The nanobody studied here covers a patch of strands and adjoining loops on a DUF3127 domain-containing protein from Deinococcales. The surface is mixed, with valines and phenylalanines lying among polar and charged side chains. All structures and binding effects described below come from computation, and none has been measured at the bench.

Target sequence: MFGLFGRKKTAANPYVKQEDSQTFRVRVRTLRHGDVVEFRFTKAAHIGVDEGGGYLFRKPVVSSEHFDRGELVVRFDARYNVTATEGEGVEFIPVSEWV

Starting nanobody sequence: QVQLVESGGGLVQAGGSLRLSCAVSGRTFSINYAGWFRQAPGKEREFVATILLRRDKALYADSVKGRFTISRDTAKNMVFLQMNSLKIEDTALYYCAVLASRPLNVPLDDFDYDYWGQGTQVTVSS

Folding the sequences together gives this model.
């Protein structure tokens, strides 16, 4: 098949999984002990308005095994494409590595 | 199975203190988290505090931070909630709950918990 024309290179961000039209999921690892924390959020409940018309999700992190603390931010453009993932005290885990 | 019995509730003036107790019996060696929830008349049950038993680490609702302290006595299988500087808004039925599994996230919702007591009433008067 010659049908690989213009493979969509704007693929979903490797750190943010969109489960349906309203729902996103992320995982982070705390830098201190390596604990994994997962957040499920929706467009309506957890995303604020970012500068320039986009959206953001900001969440304090407390890990369940060691109570490591951190913060994560996911930024979206107006069409809900992920434009940034930022972590303090944590690092995002690529969706391809989720077990 | 695990059974929970709360005690220590009662009537107290605003600014006063109470200590709630939760006696935990049955297969207690597998319990990972213990928590306190409360329900005021006409409201949904809400999170108050939780403790990760094996590390003695606690997390509190913002509304009670600095006033309430969750603690435990492992030898006696007891969980406590020390409530200081009580406010009229703290009036509620207080529930103890426990979770046996190891959750991915700190368990902050009532449906995260497996076993529940019947509750003890706390009434704060002016």
């Amino acid at each position: 098949m010659f049908g690989l024309f213009g493979r969509k290179k704007t693929a979903a961000n490797p750190y943010v999984k969109q489960e349906d039209s309203q729902t996103f999921r992320v995982r982070v690892r705390t830098l201190r002990h390596g604990d994994v924390v997962e957040f499920r959020f929706t467009k309506a409940a957890h995303i604020g308005v970012d500068e320039g018309g986009g959206y953001l999700f900001r969440k304090p992190v407390v890990s369940s095994e060691h109570f490591d603390r951190g913060e994560l931010v996911v930024r979206f453009d107006a069409r809900y494409n992920v434009t940034a993932t930022e972590g303090e005290g944590v690092e995002f885990i690529p969706v391809s590595e989720w077990v | 199975q695990v059974q929970l019995v709360e005690s220590g509730g009662g009537l107290v003036q605003a600014g006063g203190s109470l200590r709630l107790s939760c006696a935990v019996s049955g297969r207690t060696f597998s319990i990972n988290y213990a928590g306190w929830f409360r329900q005021a008349p006409g409201k949904e049950r809400e999170f108050v505090a939780t403790i990760l038993l094996r590390r003695d680490k606690a997390l509190y609702a913002d509304s009670v931070k600095g006033r309430f302290t969750i603690s435990r006595d492992t030898a006696k299988n007891m969980v406590f909630l020390q409530m200081n500087s009580l406010k009229i808004e703290d009036t509620a039925l207080y529930y103890c709950a426990v979770l046996a599994s190891r959750p991915l996230n700190v368990p902050l919702d009532d449906f995260d918990y497996d076993y529940w007591g019947q509750g003890t009433q706390v009434t704060v008067s002016s």

Residues are numbered sequentially along each chain, without an antibody numbering scheme. Every substitution is in the binder, and each mutant is compared with the template, the best design up to that point. At the outset, CDR1 and CDR2 gather around the target's Ser64 to Phe67, while CDR3 reaches across to its Val36 and Glu38.

The first mutant changes arginine 55 to lysine in CDR2. The arginine hydrogen-bonds to the backbone of the target's Glu65 and both bonds to and rests against its His66. The mutant scores far below the template. No reliable binding arrangement emerges, which suggests that positive charge alone cannot replace the reach and multiple hydrogen-bond donors of the guanidinium group.

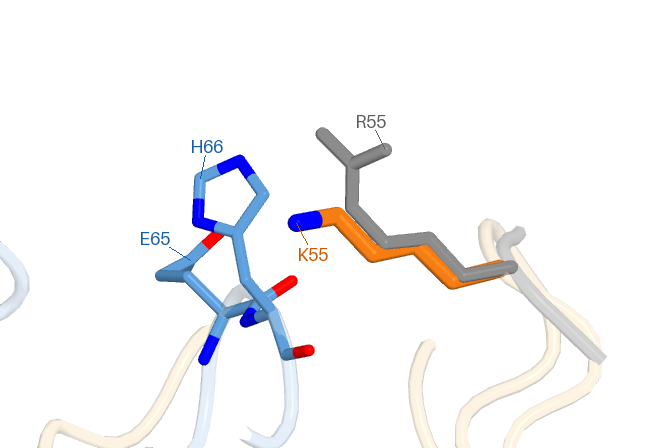
Arginine 55 to lysine, laid onto the template's pose near Glu65 and His66, with the old side chain gray, the new one orange and target residues blue. In every panel, a dashed line is a polar contact in that particular model; a bond that most other predictions lack is treated as absent in the text.

Next door, changing arginine 54 to phenylalanine replaces a residue that forms a salt bridge with the target's Glu65. The result falls far below the template. The binder cannot be placed with confidence, plausibly because an uncharged ring offers the carboxylate no partner.

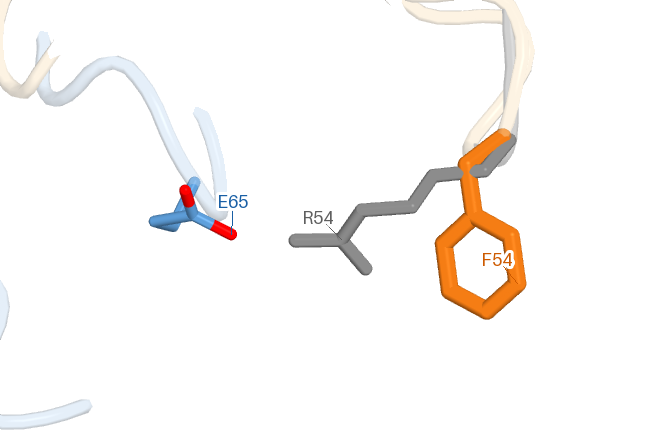
Arginine 54 to phenylalanine, laid onto the template's pose beside Glu65.

Another mutant takes arginine 55 to serine, again replacing the side chain that meets the target's Glu65 and His66. It scores far below the template. Its placement is also uncertain, and serine is probably too short to span the gap.

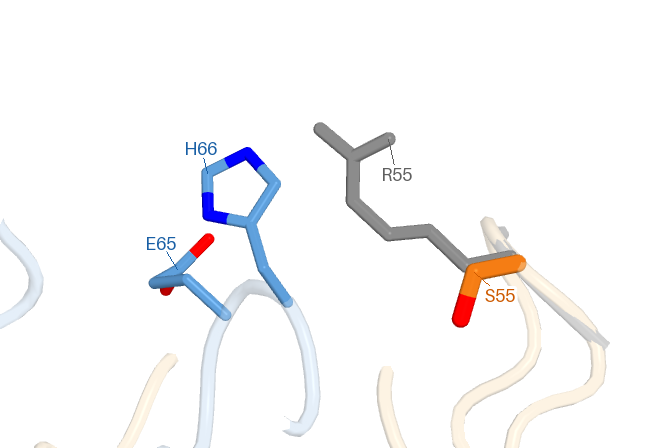
Arginine 55 to serine, laid onto the template's pose near Glu65 and His66.

In CDR1, changing tyrosine 33 to phenylalanine removes the hydroxyl from a residue that bonds to the backbone of the target's Ser64 and lies against Phe67. The mutant scores level with the template. The ring now rests on Ser64, and the binder's Arg55 leaves His66 and gains a salt bridge to Glu65 as Arg102 loses one. These exchanges may roughly cancel.

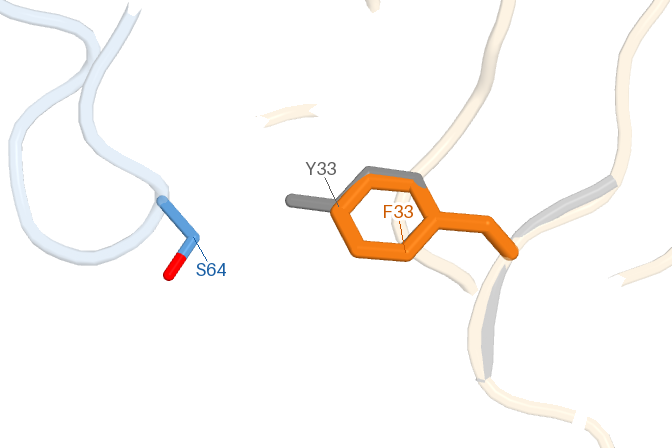
Tyrosine 33 to phenylalanine near Ser64, with the old binder laid onto the new pose.

Two CDR3 substitutions come together, leucine 104 to threonine and phenylalanine 111 to tyrosine. The leucine touches the target's Val36 and Glu38 and bonds through its backbone to Ser64, whereas the phenylalanine has no lasting contact. The pair scores above the template and replaces it. The binder shifts: Thr104 lies against Val37, hydrogen-bonds to the backbone of Glu38 and adds a main-chain bond with Ser64, while Tyr111 reaches His46. The binder's Asn105 gains contact with Val37 and Phe39, although Tyr33 loses its original contacts. This mutant alone cannot apportion the credit.

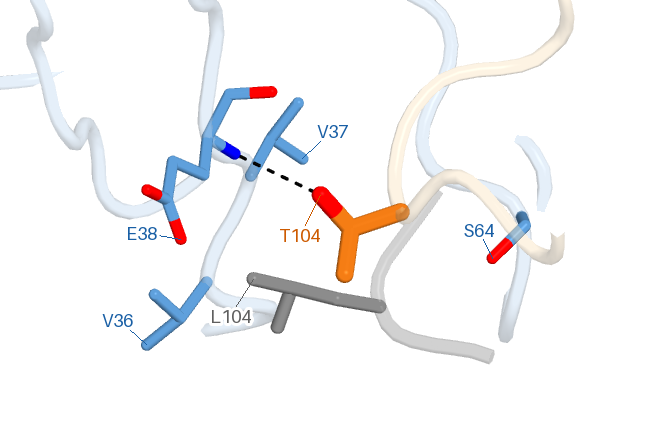
Leucine 104 to threonine among the target's Val36, Val37, Glu38 and Ser64.

On this background, changing leucine 52 to valine shortens a CDR2 residue that only grazes the target's Ser64. The mutant scores above the template, and valine is carried forward. It sits against Phe67, so a compact hydrophobic group seems to fit beside that ring better than a longer one.

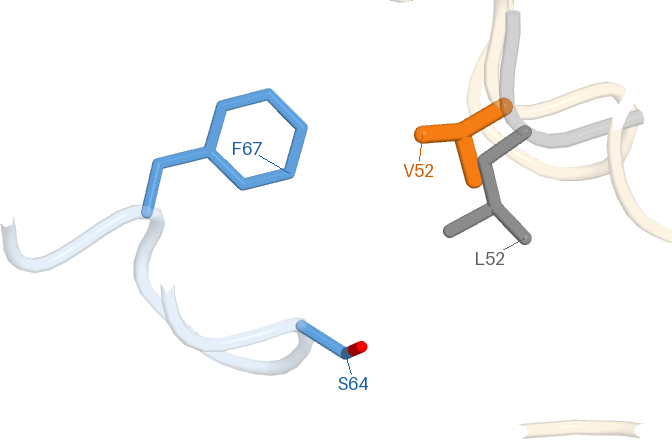
Leucine 52 to valine beside the target's Ser64 and Phe67.

Tyrosine 33 to serine follows, in a template where the tyrosine hydrogen-bonds to the target's Ser64. The score is essentially unchanged. Serine makes no persistent contact, and the binder's Arg55 loses a bond to the Ser64 backbone, so neither interaction appears essential.

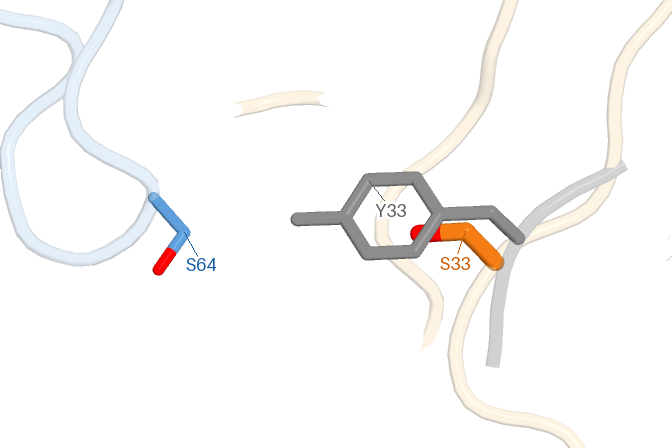
Tyrosine 33 to serine near the target's Ser64.

Changing tyrosine 33 to alanine trims that same partner of Ser64 to a methyl group. Mutant and template score alike. The same bonds disappear as with serine, and the three replacements together imply that this position contributes little.

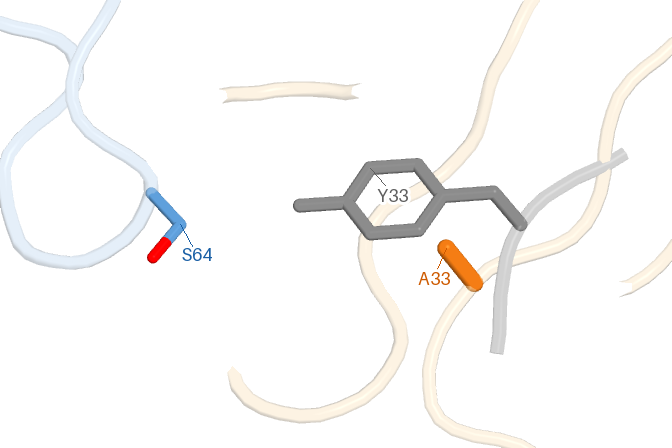
Tyrosine 33 to alanine near the target's Ser64.

The next mutant combines leucine 59 to serine in CDR2 with tyrosine 111 to tryptophan. The leucine covers the target's Val62 and Phe67, and the tyrosine meets His46 and hydrogen-bonds to the target's Lys59. Together they score below the template. Serine merely brushes Phe67, tryptophan keeps His46 without the lysine bond, and the binder's Val52 and Tyr33 lose their contacts. Reduced hydrophobic cover, the missing hydroxyl, or both could be responsible.

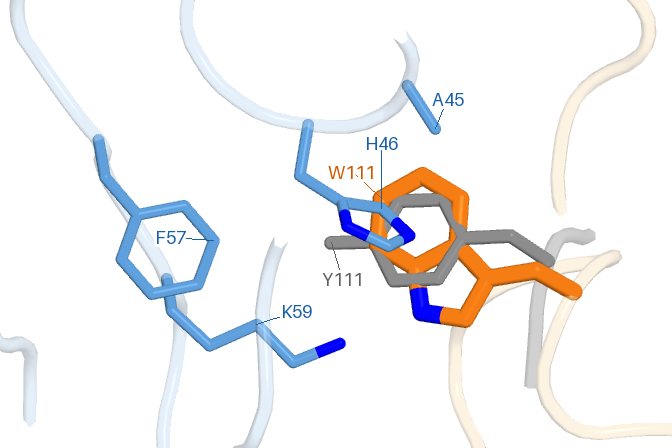
Tyrosine 111 to tryptophan among the target's Ala45, His46, Phe57 and Lys59.

Within CDR2, valine 52 to tryptophan is paired with arginine 55 to glutamine. The valine touches the target's Phe67, and the arginine bonds to the backbone of Ser64 and Glu65. This mutant comes in below the template. Tryptophan only skims Ser64, and glutamine holds no stable contact. The loss is consistent with the earlier dependence on arginine, though the bulky indole may share the blame.

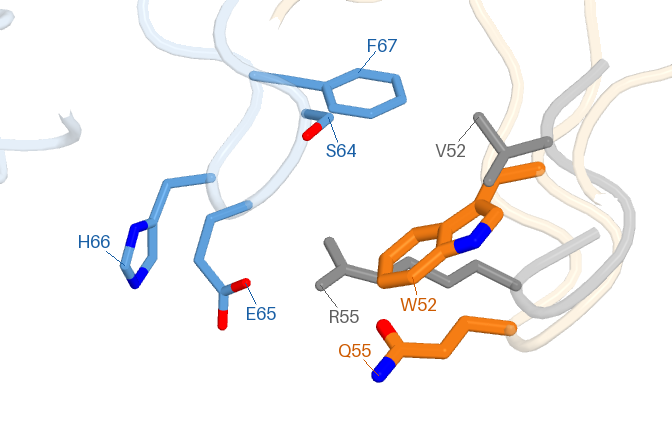
Valine 52 to tryptophan and arginine 55 to glutamine beside the target's Ser64, Glu65, His66 and Phe67.

Changing threonine 104 to leucine restores the original residue in place of one that engages the target's Val37, Ser64 and the Glu38 backbone. The reversion scores far below the template. Leucine keeps the Val37 contact and the main-chain bonds to Ser64 but cannot bond to Glu38. Threonine's contribution is thus isolated, and it probably comes from the hydroxyl.

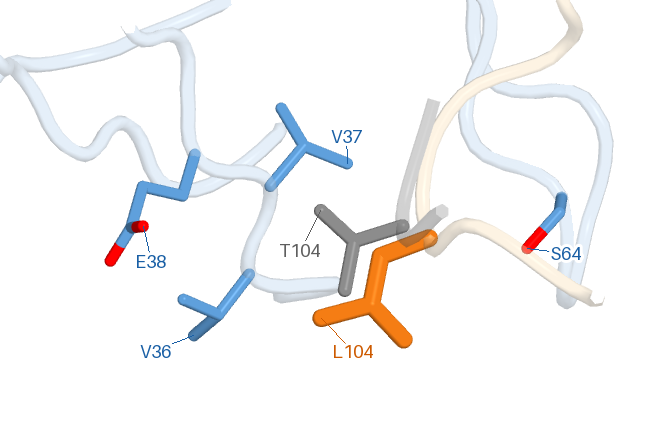
Threonine 104 to leucine among the target's Val36, Val37, Glu38 and Ser64.

The adjacent substitution, proline 103 to histidine, alters a residue that bonds to the target's Ser64 through its backbone. The score stays about where it was. Histidine retains the bond, as expected of an interaction that needs no particular side chain.

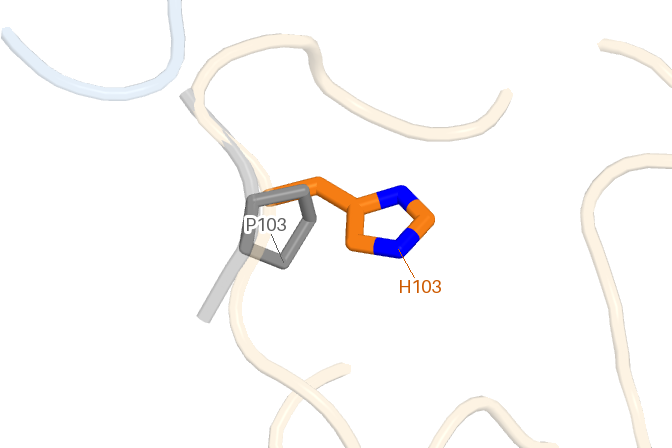
Proline 103 to histidine, with no target residue near enough to be drawn.

Changing valine 106 to tyrosine enlarges a CDR3 residue that pairs its backbone with the target's Val62 and nestles against Val62 and Phe67. It scores below the template. Tyrosine keeps those contacts and adds a backbone bond to Ser64, but the binder's Leu59 parts from Val62 and Tyr33 from Ser64. The ring may crowd its neighbors out of place.

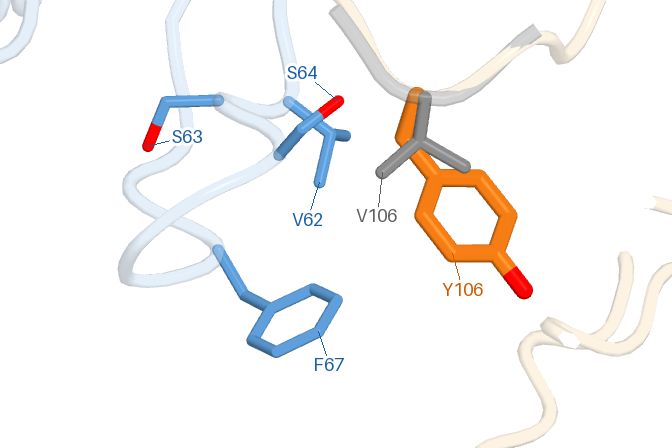
Valine 106 to tyrosine beside the target's Val62, Ser63, Ser64 and Phe67.

With threonine 104 to valine, the residue bonded to the target's Glu38 backbone and Ser64 keeps its shape but trades its hydroxyl for a methyl group. The score drops far below the template's. No dependable complex is predicted. Since both leucine and valine fare poorly, hydrogen bonding is a likelier explanation of threonine's value than size.

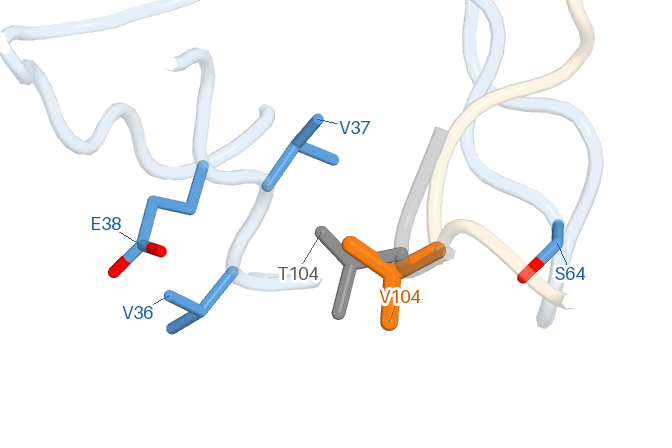
Threonine 104 to valine among the target's Val36, Val37, Glu38 and Ser64.

Further along CDR3, changing leucine 108 to aspartate introduces a charge where the leucine lightly contacts the target's Pro60 and Val62. The mutant scores on a par with the template. Aspartate forms a salt bridge with the target's Lys59, but the binder's Asp109 loses its own, so one ion pair apparently just replaces another.

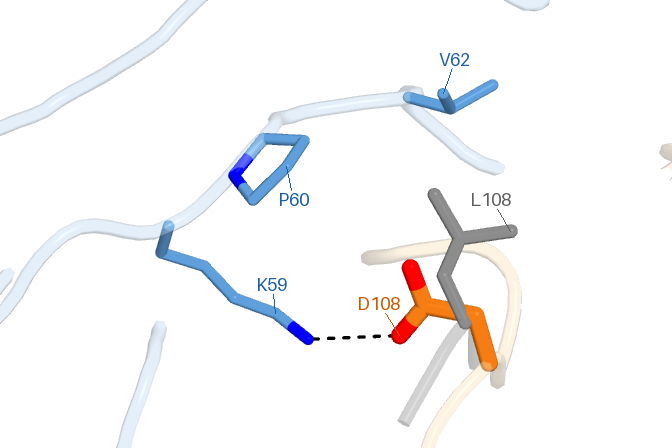
Leucine 108 to aspartate near the target's Lys59, Pro60 and Val62.

Changing asparagine 105 to tyrosine replaces a small amide that lies against the target's Val37 and Phe39, in a residue whose backbone bonds to Ser64. This mutant scores far above the template and becomes the new one. Tyrosine keeps both hydrophobic partners without the Ser64 bond, and its ring probably covers them more fully. Elsewhere, the binder's Arg55 settles against Phe67 and Tyr111 against the target's Lys59, while Tyr33 lets go of Ser64.

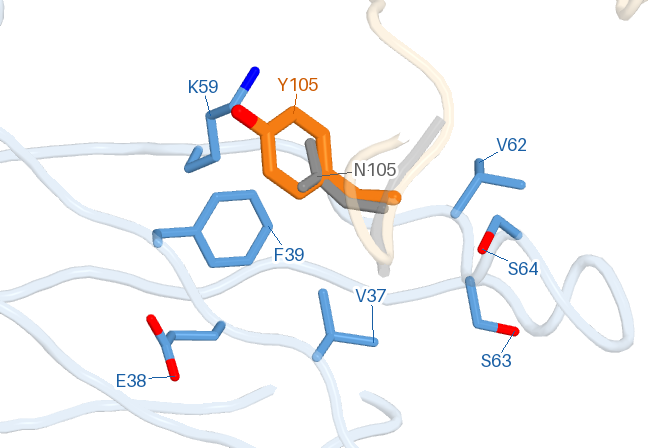
Asparagine 105 to tyrosine among the target's Val37, Glu38, Phe39, Lys59 and Val62 to Ser64.

Leucine 108 to phenylalanine is then tested, with the leucine now seated on the target's Pro60 and Val62. The score lands far below the template's. The ring keeps only Val62, the binder's Leu59 loses that same partner, and Tyr111 leaves the target's Lys59. Because the smaller aspartate was tolerated in the previous template, bulk is the likely problem.

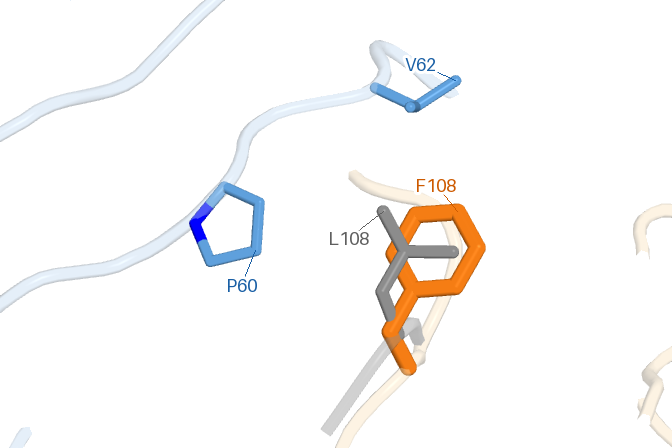
Leucine 108 to phenylalanine beside the target's Pro60 and Val62.

In CDR2, changing lysine 57 to isoleucine removes the charge from a side chain lying along the target's Phe67. The two designs score about equally. Isoleucine preserves the contact, suggesting that the lysine serves mainly through its hydrocarbon portion.

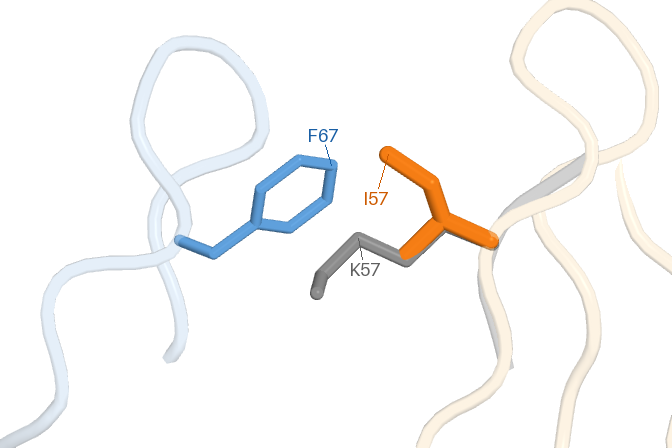
Lysine 57 to isoleucine beside the target's Phe67.

Threonine 104 to leucine and tyrosine 111 to phenylalanine are also made together. The threonine engages the target's Val37, Glu38 and Ser64, and the tyrosine lies against its His46 and Lys59. The double reversion scores below the template. Leucine keeps only the backbone bonds to Ser64, the binder's Pro103 loses its bond there, and phenylalanine retains both of tyrosine's partners. Position 104 is the likelier cause, given its single mutants, although no mutant isolates position 111.

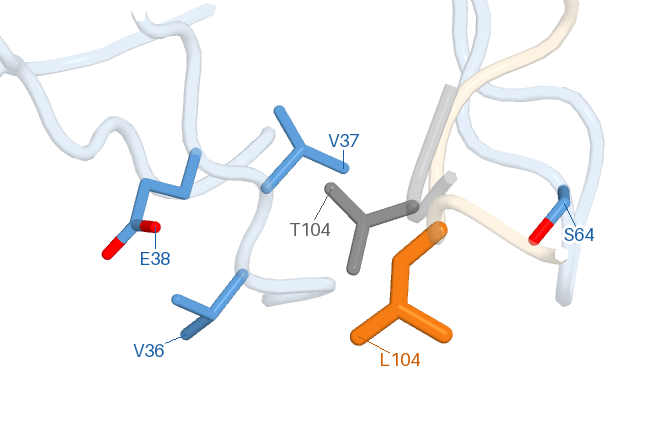
Threonine 104 to leucine in the double mutant, among the target's Val36, Val37, Glu38 and Ser64.

The best design overall therefore carries leucine 52 to valine, leucine 104 to threonine, asparagine 105 to tyrosine and phenylalanine 111 to tyrosine. It scores far above the starting nanobody, and its interface is predicted with confidence.

Final nanobody sequence: QVQLVESGGGLVQAGGSLRLSCAVSGRTFSINYAGWFRQAPGKEREFVATIVLRRDKALYADSVKGRFTISRDTAKNMVFLQMNSLKIEDTALYYCAVLASRPTYVPLDDYDYDYWGQGTQVTVSS

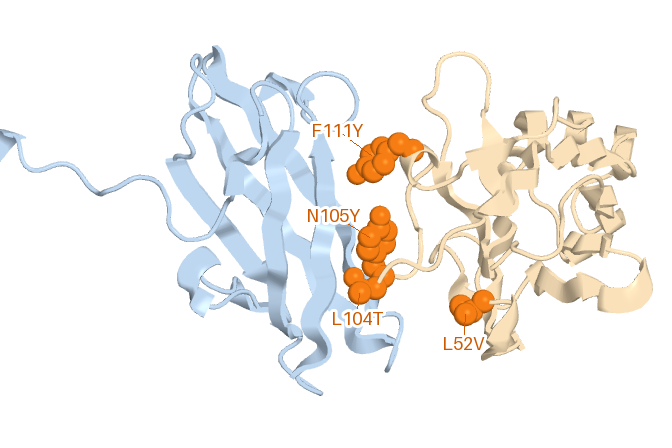
The whole final complex, with the target pale blue, the binder pale orange and side chains that differ from the start shown as orange spheres.

For this target, the predictions favor an interface centered on CDR3, whose backbone bonds to the target's Val62 and Ser64. Binder position 104 calls for threonine, with a hydroxyl for the Glu38 backbone, and position 105 for an aromatic ring over Val37 and Phe39. Compact hydrophobic residues at 52 and 106, supported by leucine at 59, suit the patch formed by Val62 and Phe67. Arginine is favored at 55, where it reaches the Glu65 backbone, and it mattered at 54 in the starting pose, although that salt bridge is absent from the final interface. The binder's Asp109 and Asp112 pair with the target's Lys59, beside a ring at 111 that also meets His46, so further acid at 108 adds little. Positions 33, 57 and 103 accept the replacements tried. The changes predicted to weaken binding, and so best avoided, are a purely hydrophobic residue at 104, an aromatic ring at 106 or 108, and the replacement of either CDR2 arginine.